Editing a minibinder against a bacterial RidA family protein

The target is a bacterial protein of the RidA family, and the binder is an 83-residue minibinder.

Target sequence: MKKQLIHSVDATNLGLLGSRGLRAECYRLGNFVYMTGQTGITLDGRFDTAGDPAGQARQACENIRTLMEMAGGSMSDVVKLTVYVTDLKHREAAYPVIRTFFEGNVRPCQTGIVAGLAREDLLIEIDAWGFIDDPD

Starting binder sequence: GSYTFRGQEFETKEEMLEVRSETLLAEFEGWKAHSRERYEENLAQGGDPEALRASFEEYQESVDQLIAVYQAKLAKVRAVLAQ

This is the structural model for those sequences.
């Protein structure tokens, strides 16, 4: 079974603490897809949703969707989400948005956690992993 | 059958893959452009030029590799669709 790098980020130019050079953002390992937790920061490092938990949730899900597509699948192949919020009220803003990305008969397994995140302006972070039965 | 990409439906897998590949290629070009802008901004602000350049060039190469893969996928799909 072969590890395939799907996406990496320029940690040095993005100023990511504790990282230099490229950092992996997403791998595919056979049928399994594993990725870094996603936030309101776009896959190319822009952040336009400070103070906006619904907007951060939307961006995080858009990031997950793109990474799954690059891995040869879709959001329907996401099997687990772990949703971190910095305050319980952000969960109420985020979950309706998240739901719109998974409309259908079965949604992924979910865990919700209230926790501090790596930056004060990040309100939402979403871990996701997927399983693609018949990847493109 | 029904093949979907971001809420759009297609009759064939090849039609869906064409649109997906075109969409992702456009995003990759945007990623390269934004990476270059950030690198130039970091240089102007007095960052370590050797580290910034090395990382920037490695990133540009990694995205160029993605672009080449998706251009090949797109060409293959278009050849099928032209039959």
């Amino acid at each position: 079974m072969k590890k395939q790098l799907i996406h990496s980020v320029d940690a040095t130019n993005l100023g990511l603490l504790g990282s230099r050079g490229l950092r992996a953002e997403c791998y595919r390992l056979g049928n399994f897809v594993y990725m870094t937790g996603q936030t309101g920061i776009t896959l190319d490092g822009r952040f336009d949703t400070a103070g906006d938990p619904a907007g951060q949730a939307r961006q995080a899900c858009e990031n997950i969707r793109t990474l799954m597509e690059m891995a040869g699948g879709s959001m329907s192949d996401v099997v687990k989400l772990t949703v971190y919020v910095t305050d319980l009220k952000h969960r109420e803003a985020a979950y309706p948005v998240i739901r719109t990305f998974f409309e259908g008969n079965v949604r992924p397994c979910q865990t919700g956690i209230v926790a501090g995140l790596a930056r004060e302006d990040l309100l939402i972070e979403i871990d996701a992993w997927g399983f693609i039965d018949d990847p493109d | 059958g029904s093949y979907t990409f971001r809420g759009q439906e297609f009759e064939t897998k090849e039609e869906m893959l064409e649109v997906r590949s075109e969409t992702l290629l456009a995003e990759f070009e945007g990623w390269k452009a934004h990476s270059r802008e950030r690198y130039e901004e970091n240089l102007a602000q007095g960052g370590d030029p050797e580290a910034l350049r090395a990382s920037f060039e490695e990133y540009q190469e990694s995205v160029d590799q993605l672009i080449a893969v998706y251009q090949a996928k797109l060409a293959k799909v278009r050849a099928v669709l032209a039959q």

The site includes the target's stretch from His7 to Leu14, nearby Leu22, the loop from Leu43 to Arg46, and a helix bearing Arg65, Thr66, Glu69 and Met70. The binder meets it mainly with two helices, while its Phe5 and Arg6 reach Glu69. All structures and changes in binding here come from prediction, and none is measured. Each round is compared with the parent sequence, the best design up to that point.

In the first round, with isoleucine 67 to threonine, the binder is predicted to bind less avidly. Neither side chain at this second-helix position keeps steady contact with the target. Elsewhere, the binder's His34 and Arg38 rearrange their hydrogen bonds. A smaller, more polar residue might disturb the binder's own packing, but the contacts give no clear explanation. The edit is dropped.

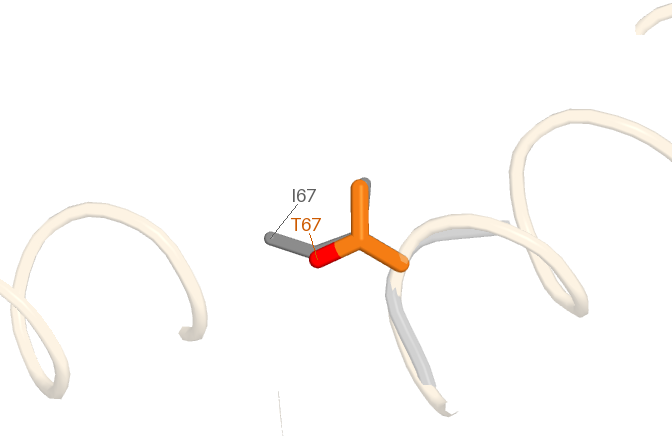
Isoleucine 67 to threonine, with no target residue near enough to draw; close-ups show the old side chain in gray, the new in orange and target residues in blue. Each close-up shows one of several predicted models, with close polar atoms joined by dashes; a bond that most other predictions lack is treated as absent in the text.

The leucine 52 to alanine variant has lower predicted affinity. This second-helix position keeps its backbone hydrogen bond to the target's Asn13, but alanine is too short to rest against that residue as leucine does. The binder's Asn42 also trades a hydrogen bond to Asn13 for a packing contact. Some bulk probably helps here, and leucine stays.

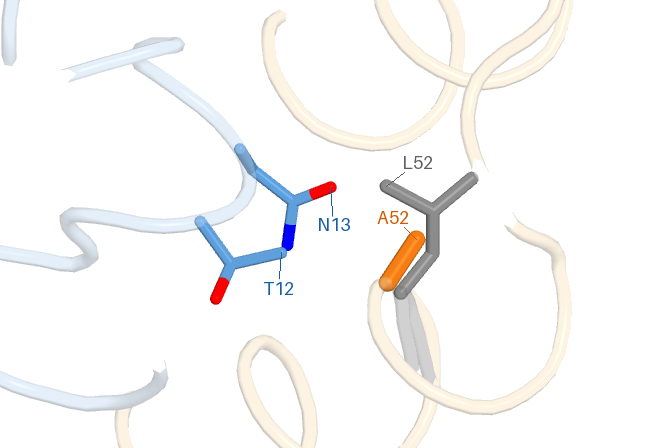
Leucine 52 to alanine, beside the target's Thr12 and Asn13.

The mutant combining leucine 17 to isoleucine, tyrosine 59 to phenylalanine and serine 62 to asparagine is predicted to be strongly affinity-reducing. Position 17 has no steady target contact either way, and position 62 only grazes the target's Ser8 and Leu22. Tyr59, however, lies against the target's Val9, Asp10 and Leu22, and phenylalanine loses that hold. The hydroxyl may help seat the ring on this partly polar patch, though the edits cannot be separated. All are discarded.

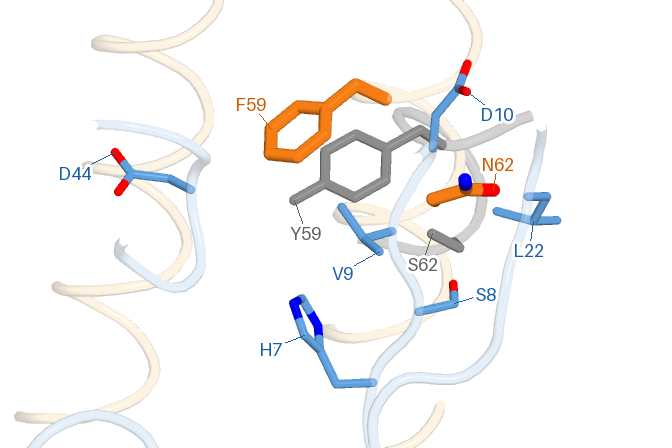
Tyrosine 59 to phenylalanine and serine 62 to asparagine, near the target's Ser8, Val9, Asp10 and Leu22.

With serine 21 to asparagine, the binder is expected to bind much as before. Neither small polar residue engages the target from this spot on the first helix. The binder's His34 moves its hydrogen bond from the side chain of the target's Asp44 to the backbone, apparently at little cost. The parent sequence stands.

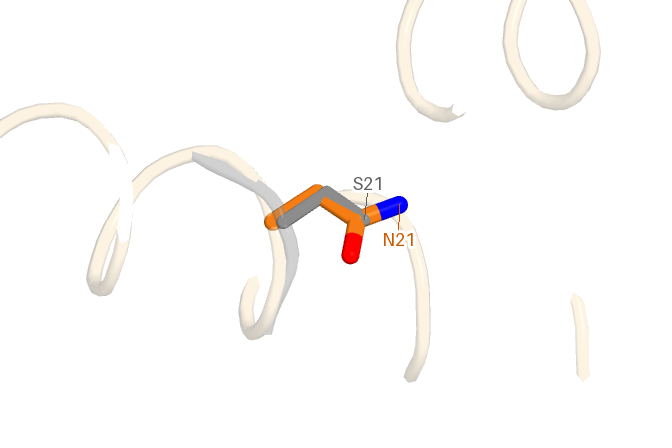
Serine 21 to asparagine, with no target residue close enough to show.

The glutamate 27 to isoleucine variant roughly maintains its predicted affinity. Both residues just brush the target's Thr66 from the first helix, so exchanging a charge for a hydrophobic branch seems to matter little at this distance. The edit is not kept.

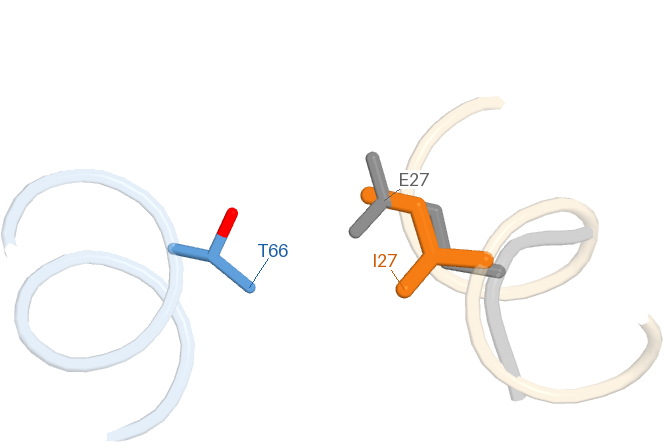
Glutamate 27 to isoleucine, next to the target's Thr66.

The mutant carrying histidine 34 to tyrosine, alanine 51 to glutamate and tyrosine 70 to valine is predicted to be affinity-enhancing. Tyr34 gives up histidine's hydrogen bond to the target's Asp44 but spreads its larger ring over Asp44, Gly45 and Arg46. On the second helix, where alanine hardly reaches the target, Glu51 lies against Thr12 and forms a salt bridge with the target's Arg20. Val70 loses tyrosine's hydrogen bond to the backbone of the target's Met70, and the binder's Arg38 loosens its hold. The broader ring and the charge pair plausibly outweigh these losses, though neither is tested alone. This variant becomes the parent sequence.

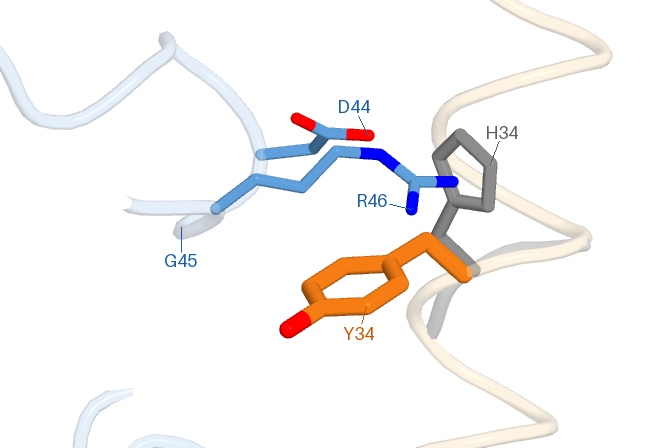
Histidine 34 to tyrosine, with the target's Asp44, Gly45 and Arg46.

With glutamate 27 to tyrosine, arginine 38 to lysine and leucine 52 to phenylalanine, predicted binding stays about level. Tyr27 now reaches the target's Thr66, and Phe52 covers Thr12 and Asn13 while keeping the backbone hydrogen bond. Lys38, like arginine, only skims the target, and the binder's Leu66 slips off Met70. Added contact need not bring a predicted gain, and the parent sequence is retained.

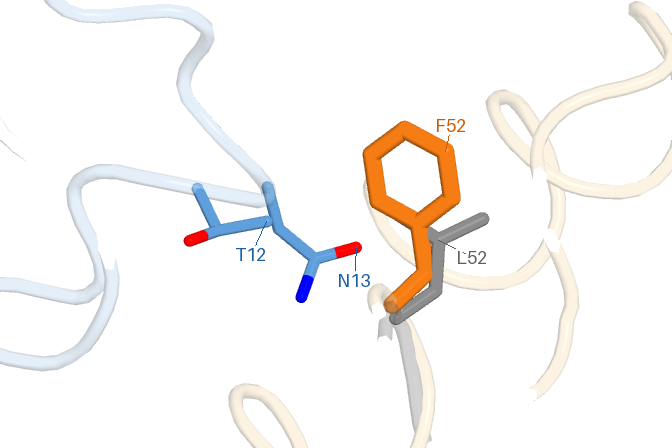
Leucine 52 to phenylalanine, by the target's Thr12 and Asn13.

The glycine 30 to serine variant has essentially unchanged predicted affinity. This first-helix position sits at the fringe of the target's Asp44 loop, where the small serine side chain seems to fit without adding a firm contact. Glycine remains.

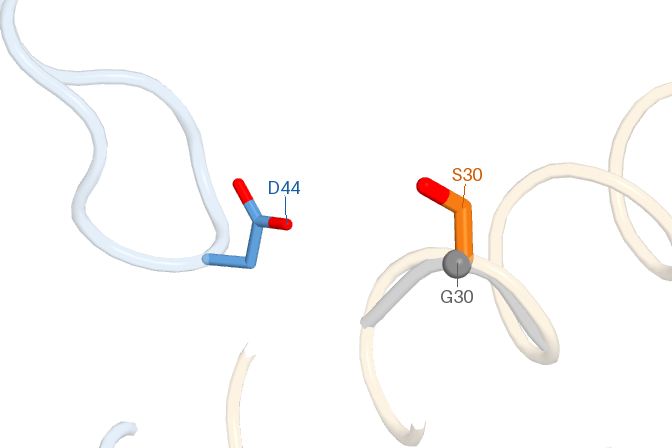
Glycine 30 to serine, near the target's Asp44.

The mutant with tryptophan 31 to histidine, serine 55 to tyrosine and tyrosine 59 to methionine is predicted to be severely affinity-reducing. No reliable bound arrangement emerges, so only the old contacts can guide us. Trp31 spans the target's His7, Leu43, Asp44 and Met70, Ser55 hydrogen-bonds to Asp10, and Tyr59 covers the Val9 patch. Replacing both large rings while crowding the serine's place could undo the fit in several ways. None is carried forward.

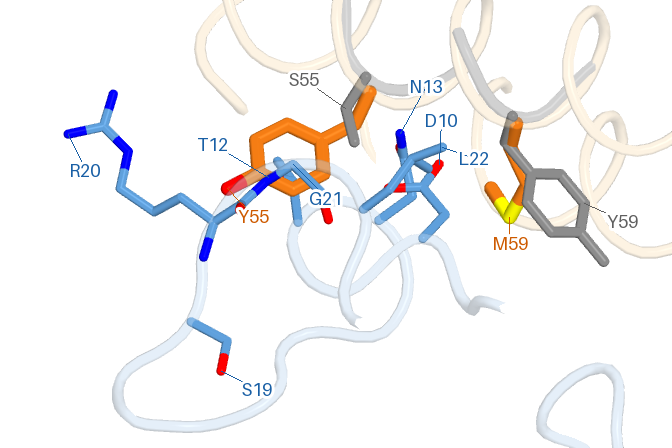
Serine 55 to tyrosine and tyrosine 59 to methionine, overlaid on the parent's pose near the target's Asp10, Thr12 and Leu22.

With tryptophan 31 to tyrosine, the binder is predicted to hold the target less tightly. Tyrosine still meets the target's His7, Leu43 and Asp44 but no longer reaches Met70, and the binder's Leu66 loses that methionine too. This single edit suggests that tryptophan's wider double ring is needed to bridge the target's loop and helix. Tryptophan stays.

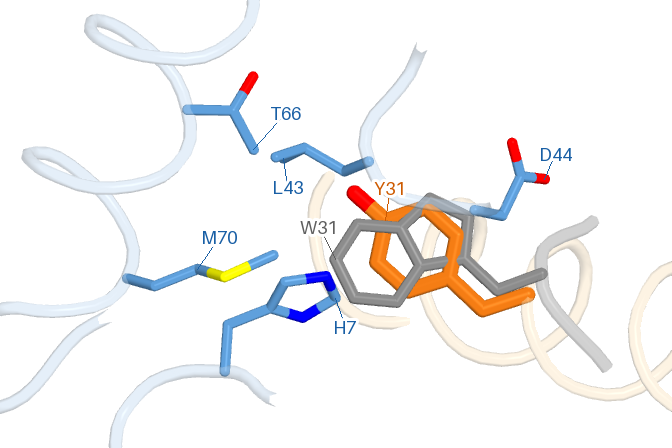
Tryptophan 31 to tyrosine, among the target's His7, Leu43, Asp44, Thr66 and Met70.

The variant with glycine 30 to leucine, arginine 38 to proline and leucine 52 to histidine falls sharply in predicted affinity. Its placement on the target is too uncertain to read contacts from. Positions 30 and 38 are peripheral in the parent sequence, but proline lacks the backbone NH that a helix needs and may distort the first helix. Bulk at 30 or polarity at 52 could also contribute. The set is rejected.

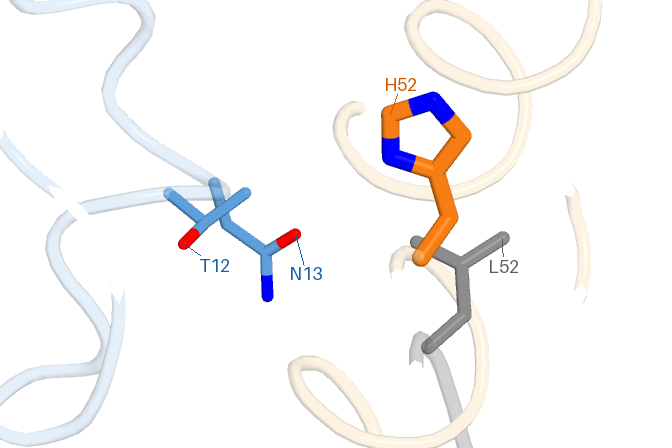
Leucine 52 to histidine, with the target's Thr12 and Asn13.

The leucine 66 to asparagine mutant is classed as affinity-enhancing in the prediction. From the second helix, leucine rests on the target's Met70, whereas asparagine hydrogen-bonds to the backbone of the target's Ile6. Its amide suits the edge of a strand, and that directed bond is probably worth more than the hydrophobic contact it replaces. This variant is the new parent sequence.

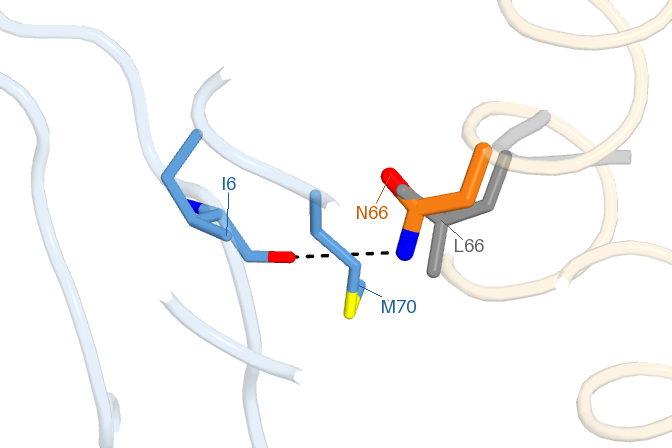
Leucine 66 to asparagine, with the target's Ile6 and Met70.

With phenylalanine 5 to tryptophan, glutamate 51 to aspartate and phenylalanine 56 to methionine, the binder is expected to bind far less avidly. Trp5 adds a hydrogen bond to the target's Glu69, and the backbone of Met56 gains one to Asp10. The shorter Asp51 keeps the salt bridge but leaves Thr12. Also lost are contacts that the parent sequence by now makes with the target's terminal Asp136, through the binder's Lys13, Leu17 and Arg20. These losses may outweigh the new bonds, but no single edit can be blamed, and all are dropped.

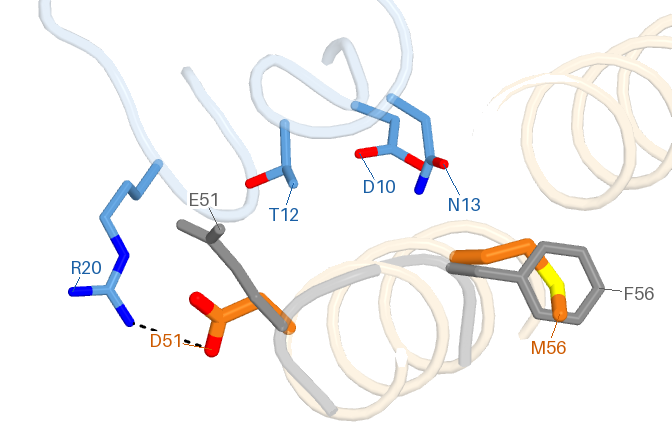
Glutamate 51 to aspartate and phenylalanine 56 to methionine, near the target's Asp10, Thr12, Asn13 and Arg20.

The variant with tyrosine 39 to asparagine, glutamate 51 to arginine and glutamate 58 to arginine shows a large decrease in predicted affinity. Arg51 puts a positive charge beside the target's Arg20, likely turning attraction into repulsion. Asn39 loses tyrosine's contact with the target's Asn13, the binder's Asn42 loses a hydrogen bond there, and the hold on Asp136 thins. Arg58 still lies against Leu22. The charge reversal at 51 is a reasonable suspect, though not isolated, and the parent sequence stands.

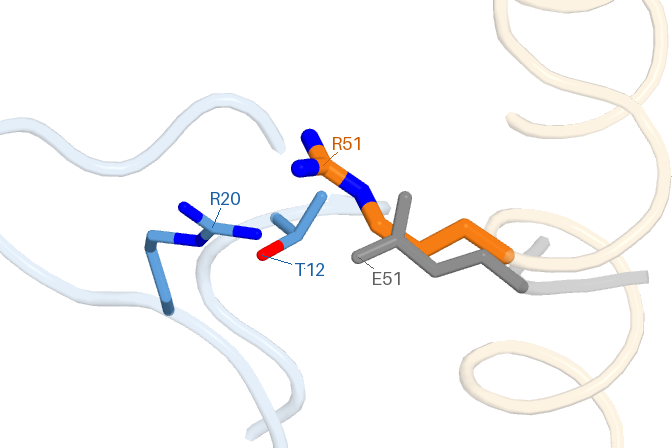
Glutamate 51 to arginine, beside the target's Thr12 and Arg20.

The glutamate 11 to aspartate mutant is predicted to be affinity-neutral. The edit preserves the charge in a binder loop that has no steady contact with the target, so little change is unsurprising. It is not adopted.

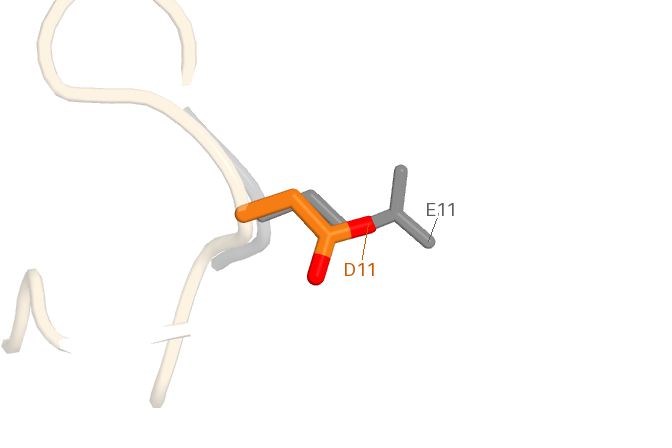
Glutamate 11 to aspartate, with no target residue in drawing range.

With phenylalanine 5 to leucine, arginine 20 to glutamine and glutamate 51 to alanine, predicted binding weakens. Leu5 scarcely reaches the target's Glu69, on which phenylalanine rests. The binder's Gln20 still touches Glu69 but loses arginine's salt bridge to Asp136 and hydrogen bond to the Gly73 backbone. Ala51 gives up the salt bridge to the target's Arg20. Each edit removes contact, so the cost may be shared, and none is kept.

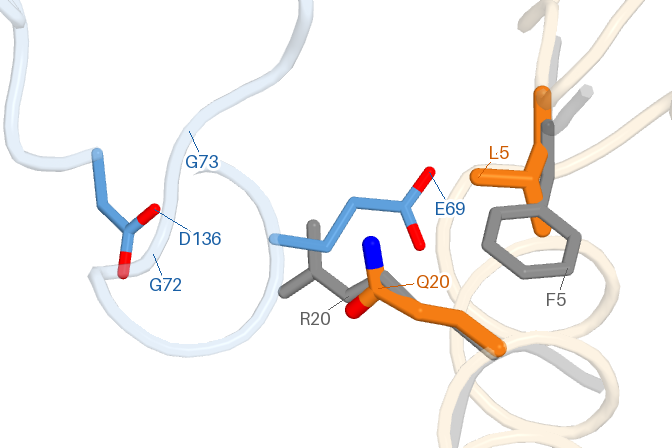
Arginine 20 to glutamine and phenylalanine 5 to leucine, with the target's Glu69, Gly72, Gly73 and Asp136.

The variant with arginine 6 to histidine, tyrosine 39 to glutamate and tyrosine 59 to histidine drops steeply in predicted affinity. No trustworthy pose is found. In the parent sequence, Arg6 pairs with the target's Glu69 and hydrogen-bonds to Thr66, despite the like charge of nearby Arg65. Histidine, shorter and mostly neutral, is unlikely to replace it, and the tyrosines that rest on Asn13 and the Val9 patch go too. These edits are discarded.

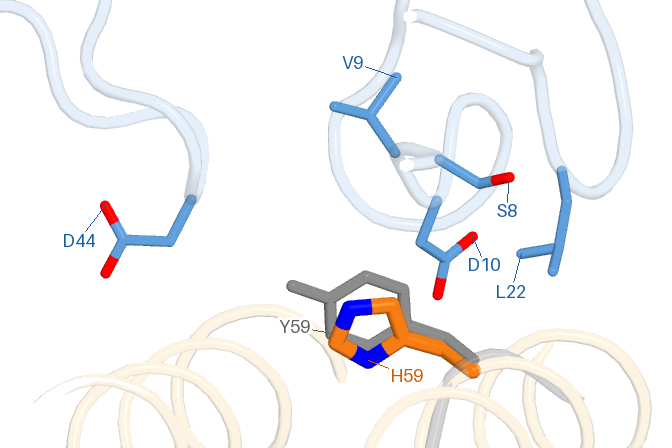
Tyrosine 59 to histidine, superimposed on the parent's pose near the target's Val9, Asp10 and Leu22.

The best design overall comes from the twelfth round and carries histidine 34 to tyrosine, alanine 51 to glutamate, leucine 66 to asparagine and tyrosine 70 to valine. It is predicted to bind far better than the starting design, with a confidently modelled interface.

Final binder sequence: GSYTFRGQEFETKEEMLEVRSETLLAEFEGWKAYSRERYEENLAQGGDPEELRASFEEYQESVDQNIAVVQAKLAKVRAVLAQ

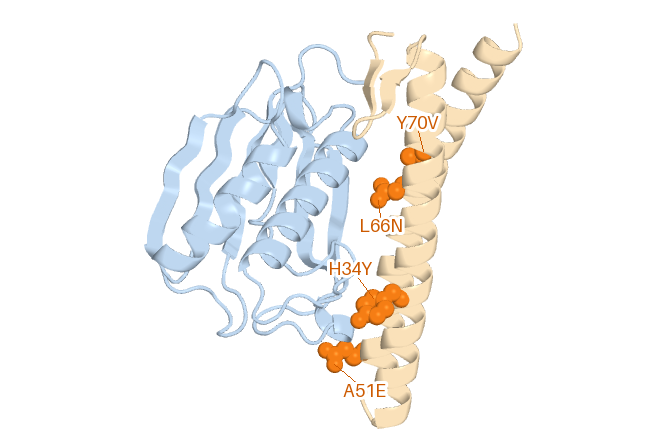
The final complex, with the target in pale blue, the binder in pale orange and side chains that differ from the start as orange spheres.

Against this target, the predictions favor broad aromatic side chains supported by well-placed polar ones. Single edits give the clearest evidence: the binder's Trp31 to span His7, Leu43, Asp44 and Met70, Asn66 to bond with the Ile6 backbone, and more bulk than alanine at position 52, beside Asn13. Combined edits point less firmly to Tyr59 on Val9, Asp10 and Leu22, Tyr34 on the Asp44 loop, Tyr39 on Asn13 and a small Ser55 bonded to Asp10. They also favor matched charges, with Glu51 facing the target's Arg20, Arg6 facing Glu69, and the binder's Arg20 facing Asp136. The binder's Leu24 and Phe28 cover Met70 but are never varied.

The predictions argue against shrinking Trp31 and against threonine at position 67, even though it makes no steady target contact. They also counsel caution over replacing Tyr59, putting a positive charge at 51 or placing proline within the first helix. The edits tried singly at binder positions 11, 21, 27 and 30 make little predicted difference.